# Mutating a minibinder against a bacterial L,D-TPase catalytic domain-containing protein

The binder covers a helical patch on a bacterial L,D-TPase catalytic domain-containing protein, where aromatic and aliphatic side chains lie among charged ones.

Target sequence, possibly one domain of the protein: MESAHAEGTWDGDSSVIERAGHEKAALRVDYLTPASAIKSPEIFVYKEKRRLYVIQSNVLVRDYPIGLGPHPSGDKDRDGDGRTPEGDFFIIVKGSSERLKKSLAISYPGRGHAEKAYFSGVITPLEFRDILRAADNRSAPPSGTVLGGKIFIHAGGAHKDWTDGSIALYDSDMEELFTVASVGTPVSIRP

Starting minibinder: GYESAFEFVRKKYEKLGNDPEKFKEFFKKMLENSKNDKEVYEYWKKAVKNAIEKLGLEELIKFL

Here is the predicted structure of the unmutated complex.
């Protein structure tokens, strides 16, 4: 029952303002859409709000609370900085582990992270090219540069910011998200 | 993210005081950092060219 504030905040237009960048229309909301009907989801994470939204065909179908890391404000720019990356990503791996159970890896670092790092002289031209090629080919970027990698959406609870920069959901919410998300599912992470 | 290479170049020009000669000096050096990787060099050369055109600095294209 505490997974999301289902109705009151969504009658307004706040979620639609940032979704597509150029569309101004309010999204329809239908939290009763069965998980089996969610075939082509898009995931939107709003860090300040601590919310993860699932949108299908311009319908908001899920709204989950999330927990972040110790530095929830600002875009990630290196391994170990405790920040959650911002930008446009996609799911590269669906997996499980004993610690995190089910998890979804996102395609961090992205093109913008590589551009900033290369301009600042902290990654090589080869590392820059490898990250850009991964973005272009929609494949897993290298995780071994100073930018780090292995950023996940995972379970473990969302009552506070407790991760290392990954995105945590309550267990039941994560079980559902894992069912509807696929490799390639777009993930947009915003401030 | 969005259009980040051009936007990154544009923001640097602002930090250089919108000074065309400082733009040229800085970006010529930056492009030299990638001279041994043709793909990376062409990527940034295109970004700098786009910025020159959008900022109205067309006389600087010749250094590329």
């Amino acid at each position: 029952m505490e997974s999301a504030h289902a109705e009151g905040t969504w009658d307004g237009d706040s979620s639609v303002i940032e979704r597509a960048g150029h569309e101004k229309a309010a999204l329809r909301v239908d939290y009763l859409t069965p998980a089996s009907a969610i075939k082509s989801p898009e995931i939107f994470v709003y860090k300040e709000k601590r919310r993860l939204y699932v949108i299908q065909s311009n319908v908001l179908v899920r709204d989950y609370p999330i927990g972040l890391g110790p530095h929830p404000s600002g875009d990630k720019d290196r391994d170990g900085d405790g920040r959650t990356p911002e930008g446009d990503f996609f799911i590269i791996v669906k997996g499980s582990s004993e610690r995190l159970k089910k998890s979804l890896a996102i395609s961090y670092p992205g093109r913008g992270h590589a551009e900033k790092a290369y301009f600042s002289g902290v990654i090589t031209p080869l590392e820059f090219r490898d990250i850009l090629r991964a973005a272009d080919n929609r494949s897993a970027p290298p995780s071994g540069t100073v930018l780090g990698g292995k950023i996940f959406i995972h379970a473990g609870g969302a009552h506070k910011d407790w991760t290392d920069g990954s995105i945590a959901l309550y267990d039941s919410d994560m079980e559902e998200l894992f069912t509807v998300a696929s490799v390639g599912t777009p993930v947009s992470i915003r401030p | 993210g969005y259009e980040s290479a051009f936007e990154f170049v544009r923001k640097k020009y602002e930090k250089l005081g919108n000074d065309p000669e400082k733009f040229k000096e800085f970006f010529k050096k930056m492009l030299e950092n990638s001279k041994n990787d043709k793909e990376v060099y062409e990527y940034w050369k295109k970004a700098v060219k786009n910025a020159i055109e959008k900022l109205g600095l067309e006389e600087l294209i010749k250094f590329l």

Every structure and outcome here reflects a computed view of the interface, with nothing measured in a lab. Each trial compares a variant with the current lead, the best design so far. The binder has 64 residues, so residues numbered above 100 always belong to the target.

## Trial 1: S to T at position 4

The modeled complex suggests that S to T at position 4 leaves binding about where it is in the starting design. Either side chain, in the binder's first helix, only grazes target E115, so the added methyl group appears to have little to do. The starting design remains the current lead.

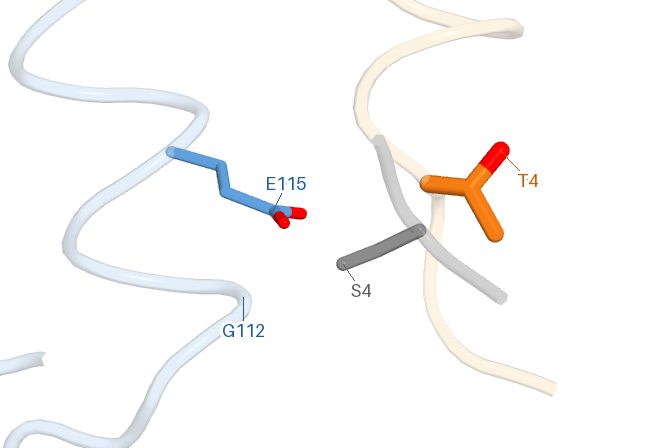
S to T at position 4, with the old side chain in gray, the new one in orange, and target G112 and E115 in blue. In every panel, a dashed line is a polar contact in that particular model; only those that persist from model to model count as bonds in the text.

## Trial 2: Y to L at position 43

For Y to L at position 43, the predicted binding outlook is negative. In the third helix, Y43 hydrogen bonds to target E115 and rests against E115, F128 and L132. The variant cannot be placed reliably on the target, but leucine lacks both the hydroxyl and the broad ring, which plausibly accounts for the loss. Y43 stays.

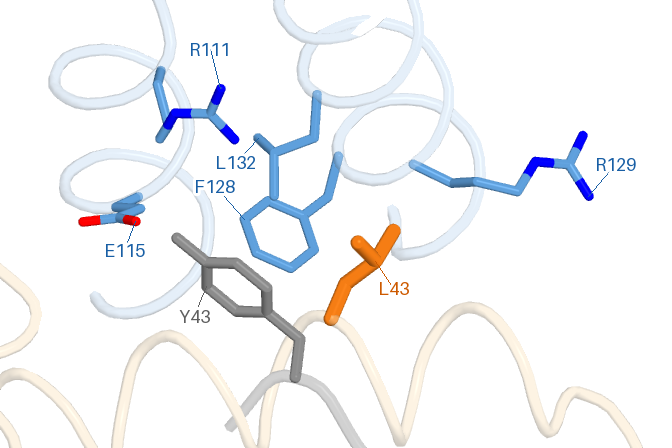
Y to L at position 43, with target R111, E115, F128, R129 and L132.

## Trial 3: V to Y at position 40

Once V to Y at position 40 is made, the modeled interaction is undermined. V40, also in the third helix, nestles among target Y118, P125, F128 and R129. Tyrosine is probably too bulky for that space, although the variant gives no dependable bound structure to check. Valine is retained.

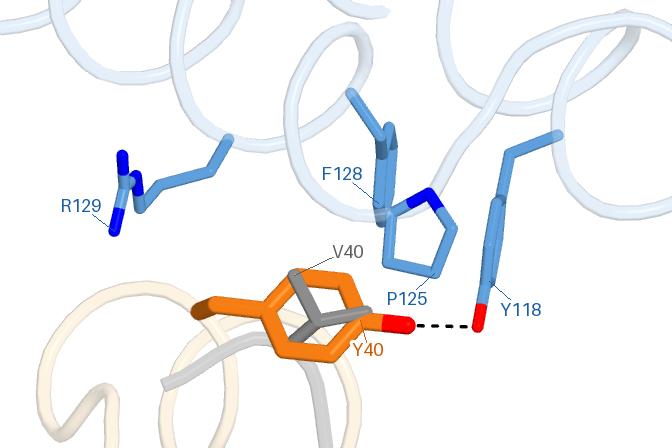
V to Y at position 40, among target Y118, P125, F128 and R129.

## Trial 4: N to D at position 33

Modeling suggests that N to D at position 33 loosens binding. N33, in the second helix, only brushes target Y118 and P125, and the variant's placement is uncertain. A negative charge beside this largely nonpolar spot may be costly, but such faint contacts do not settle the cause. The mutation is dropped.

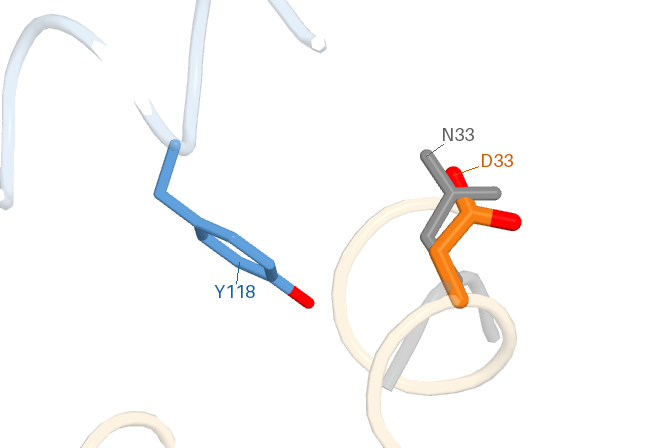
N to D at position 33, near target Y118.

## Trial 5: E to D at position 39

E to D at position 39 has an unfavorable computed outlook for binding. From the third helix, E39 lies against target R129 and forms a salt bridge with R133. Aspartate keeps the charge but is a methylene shorter, so it may fall short of R133; no trustworthy pose is available to confirm this. E39 stays.

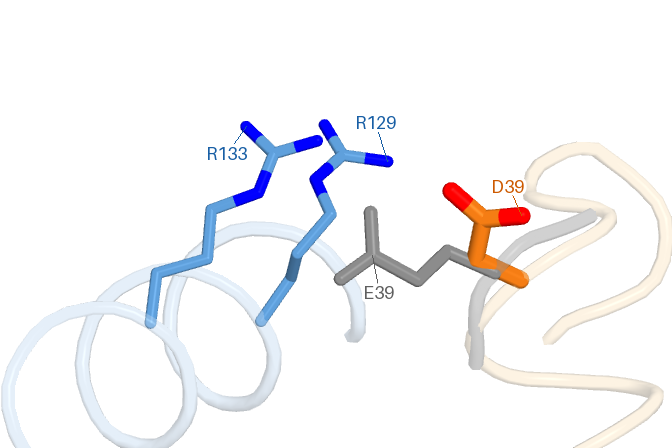
E to D at position 39, with target R129 and R133.

## Trial 6: Y to V at position 43

With Y to V at position 43, the interaction is predicted to weaken. The variant has no well-defined position on the target. Valine, like leucine, cannot supply tyrosine's hydrogen bond to E115 or match its reach toward F128 and L132, so hydrophobic character alone seems insufficient here. The current lead is unchanged.

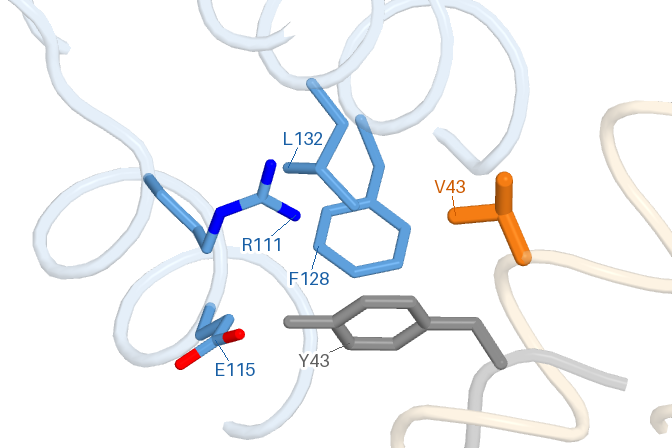
Y to V at position 43, with target R111, E115, F128 and L132.

## Trial 7: N to G at position 18

The modeled complex suggests that N to G at position 18 makes little difference to binding. This binder loop position has no lasting contact with the target as either residue, which fits the outcome. N18 is kept.

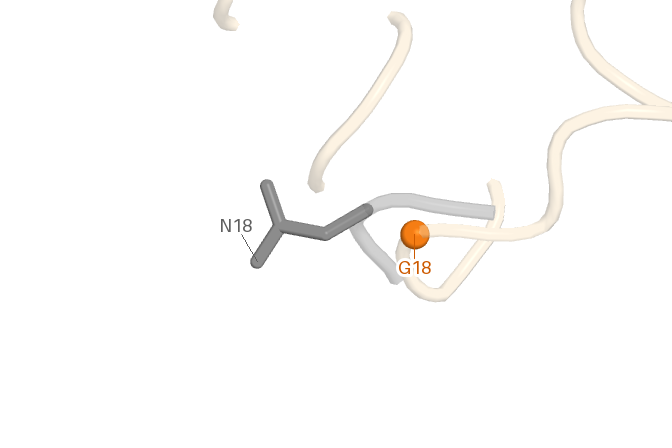
N to G at position 18, with no target residue close enough to draw.

## Trial 8: Y to S at position 2

For Y to S at position 2, the predicted binding outlook is strongly positive. Neither residue, at the start of the first helix, holds a steady contact with the target, so direct contacts do not explain the gain. Removing the large ring may let this end of the helix settle differently. The variant becomes the current lead.

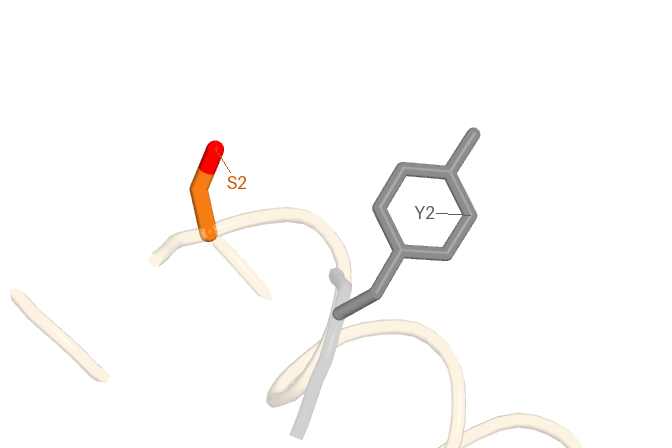
Y to S at position 2, with the old binder laid onto the new pose and no target residue close enough to draw.

## Trial 9: V to F at position 9

Once V to F at position 9 is made, the modeled interaction is strengthened. V9, in the first helix, scarcely reaches target F119, whereas phenylalanine packs against it, and this pairing of aromatic side chains is the likely benefit. Elsewhere, binder M30 gains contact with Y118, while S4 loses a hydrogen bond to E115 and F27 leaves F119. F9 joins S2 in the current lead.

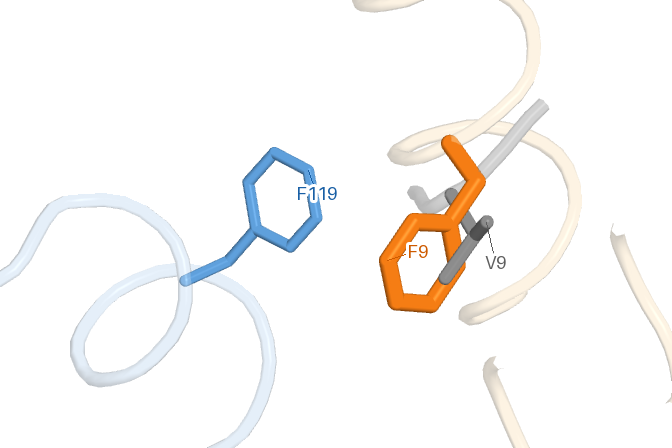
V to F at position 9, beside target F119.

## Trial 10: W to V at position 44

Modeling suggests that W to V at position 44 tightens binding. In the third helix, tryptophan touches target E115, Y118, F119 and F128, while valine meets only Y118. However, binder S4 regains its hydrogen bond to E115, and A5 gains a backbone hydrogen bond to E115 along with packing against F119. In exchange, F8 loses contact with E115, and K12 and F26 with F119.

The smaller side chain may allow the start of the first helix to seat better, outweighing the packing given up. V44 is carried forward with S2 and F9.

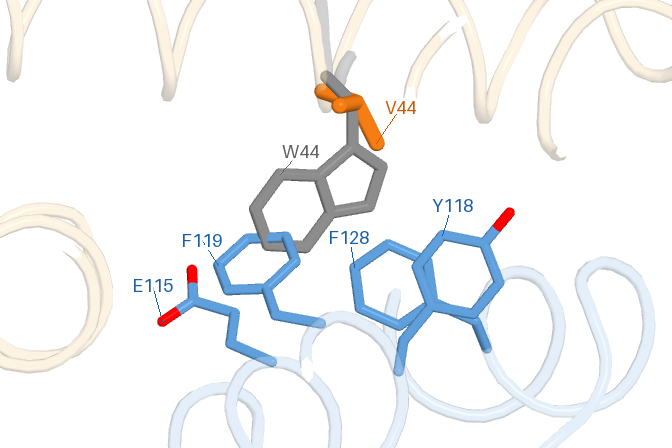
W to V at position 44, with target E115, Y118, F119 and F128.

## Trial 11: G to S at position 1

G to S at position 1 has a neutral computed outlook for binding. The terminal glycine skims target R111 and E115, and serine makes a backbone hydrogen bond to E115. A bond at a chain end, where motion and water compete with it, may be worth little. The current lead keeps G1.

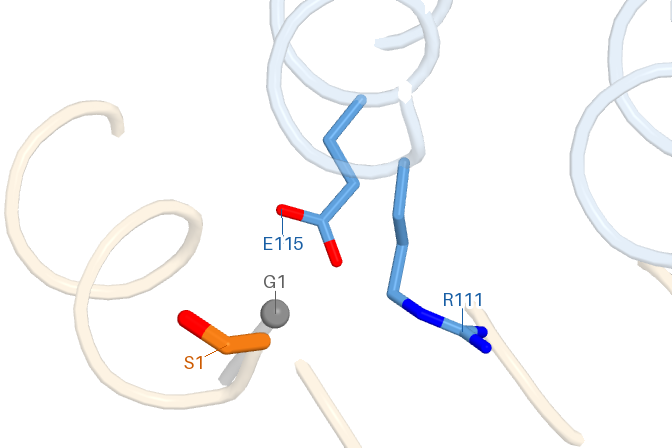
G to S at position 1, near target R111 and E115.

## Trial 12: D to Y at position 37

With D to Y at position 37, the interaction is predicted to weaken sharply. D37, in the loop before the third helix, lies against target R129 and forms a salt bridge with it. Tyrosine instead leans on P125 and L126.

New contacts appear between binder S4 and G112, F8 and S120, and Y43 and D136, but S4 and A5 lose their hydrogen bonds to E115, and A5 leaves F119. Losing the charge pair is a likely cause, perhaps compounded by these shifts. D37 stays.

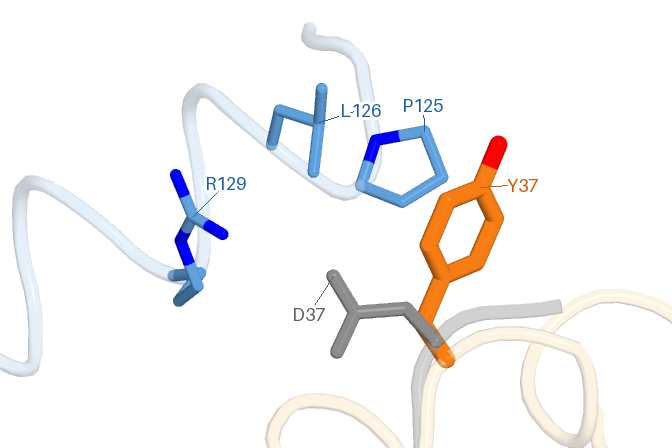
D to Y at position 37, with target P125, L126 and R129.

## Trial 13: S to I at position 34

The modeled complex suggests that S to I at position 34 greatly loosens binding. S34, in the second helix, hydrogen bonds to target Y118. Isoleucine has no hydroxyl and only grazes Y118 and P125, and the bond from binder S4 to E115 also disappears. A specific polar contact seems to be traded for almost no packing. Serine is retained.

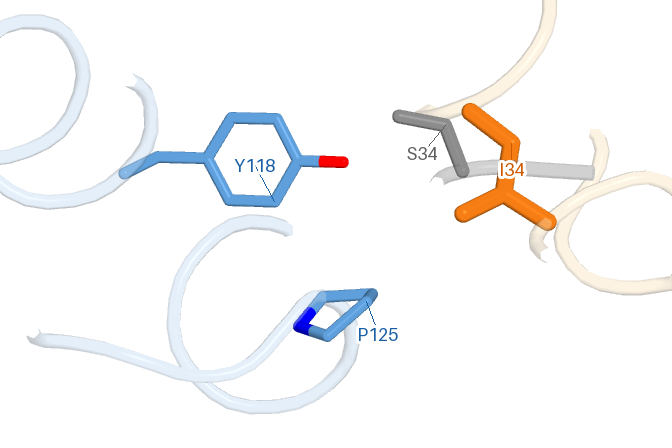
S to I at position 34, beside target Y118 and P125.

## Trial 14: D to E at position 37

For D to E at position 37, the predicted binding outlook is neutral. Glutamate preserves the salt bridge to target R129, while its packing moves from R129 to P125 and L126. Tyrosine touches that same pair and fares far worse, which points to negative charge as the important feature. The current lead keeps D37.

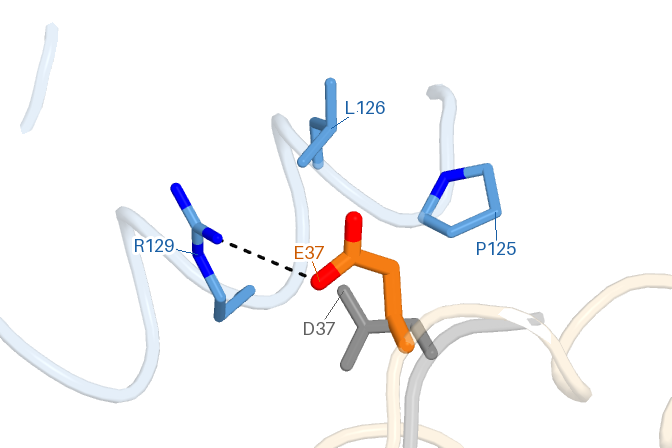
D to E at position 37, with target P125, L126 and R129.

## Trial 15: V to M at position 40

Once V to M at position 40 is made, the modeled interaction is severely undermined. Methionine still meets target Y118, F128 and R129 but loses P125. The hydrogen bonds from binder S4 to E115 and S34 to Y118 go, as does D37's packing against R129. New contacts from S4 to G112 and Y43 to F119, and a salt bridge from E39 to R129, do not compensate. As with tyrosine here, extra size probably disturbs the fit. V40 stays.

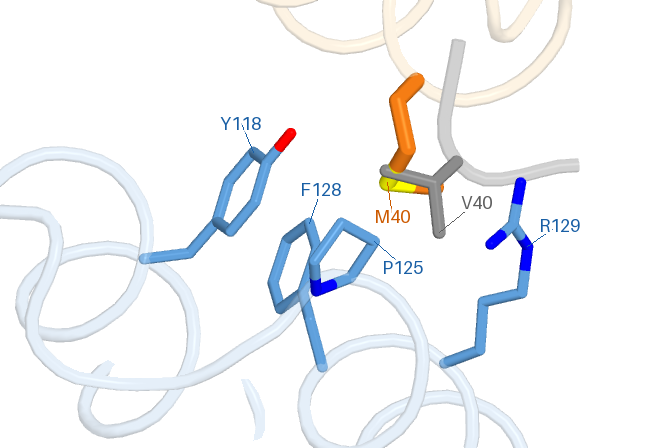
V to M at position 40, among target Y118, P125, F128 and R129.

## Trial 16: A to V at position 5

Modeling suggests that A to V at position 5 makes binding much looser. In the first helix, A5 touches target F119 and makes a backbone hydrogen bond to E115. Valine packs against both but loses that bond. The hydrogen bonds from binder S4 to E115 and S34 to Y118 also vanish, along with D37's packing against R129. The branched side chain may hold the helix too far out. The mutation is dropped.

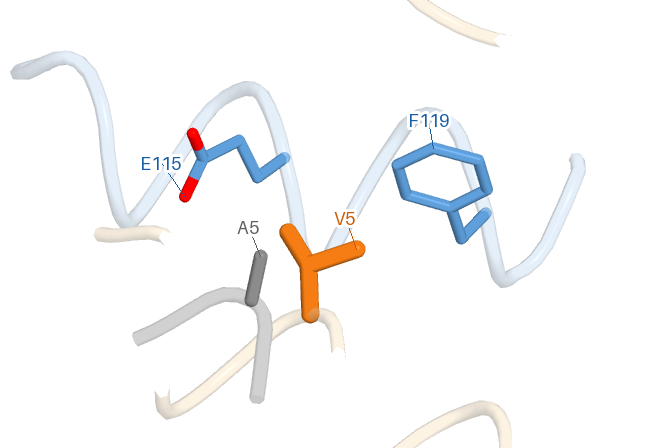
A to V at position 5, with target E115 and F119.

## The best design and what the target wants

The best design comes from trial 10 and ranks far above the start in predicted binding. It carries Y to S at position 2, V to F at position 9 and W to V at position 44.

Final sequence: GSESAFEFFRKKYEKLGNDPEKFKEFFKKMLENSKNDKEVYEYVKKAVKNAIEKLGLEELIKFL

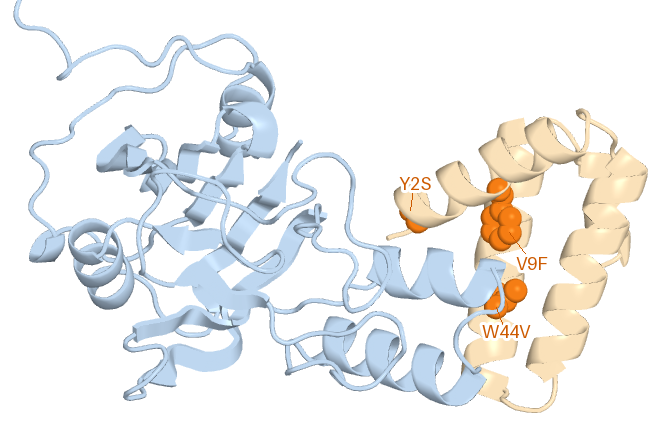
The whole final complex, with the target in pale blue, the binder in pale orange, and side chains that differ from the start as orange spheres.

The predictions favor a nonpolar center with closely matched side chain sizes. Binder A5, F8, F9 and M30 cover target F119, with phenylalanine preferred to valine at position 9; F8 and M30 are untested. Compact V40 fits among Y118, P125, F128 and R129, and Y43 offers a ring to F128 and L132 and a hydrogen bond to E115. Valine is favored over tryptophan at position 44, and serine over tyrosine at position 2, the latter for unclear reasons.

Around that center, the predictions favor hydrogen bonds from binder S4 and A5 to target E115 and from S34 to Y118. They also favor acids facing the target's arginines: aspartate or glutamate at position 37 for R129, and glutamate at position 39 for R133. They argue against added bulk at positions 5 and 40, aliphatic replacements for S34 or Y43, aspartate at positions 33 or 39, and loss of the charge at position 37.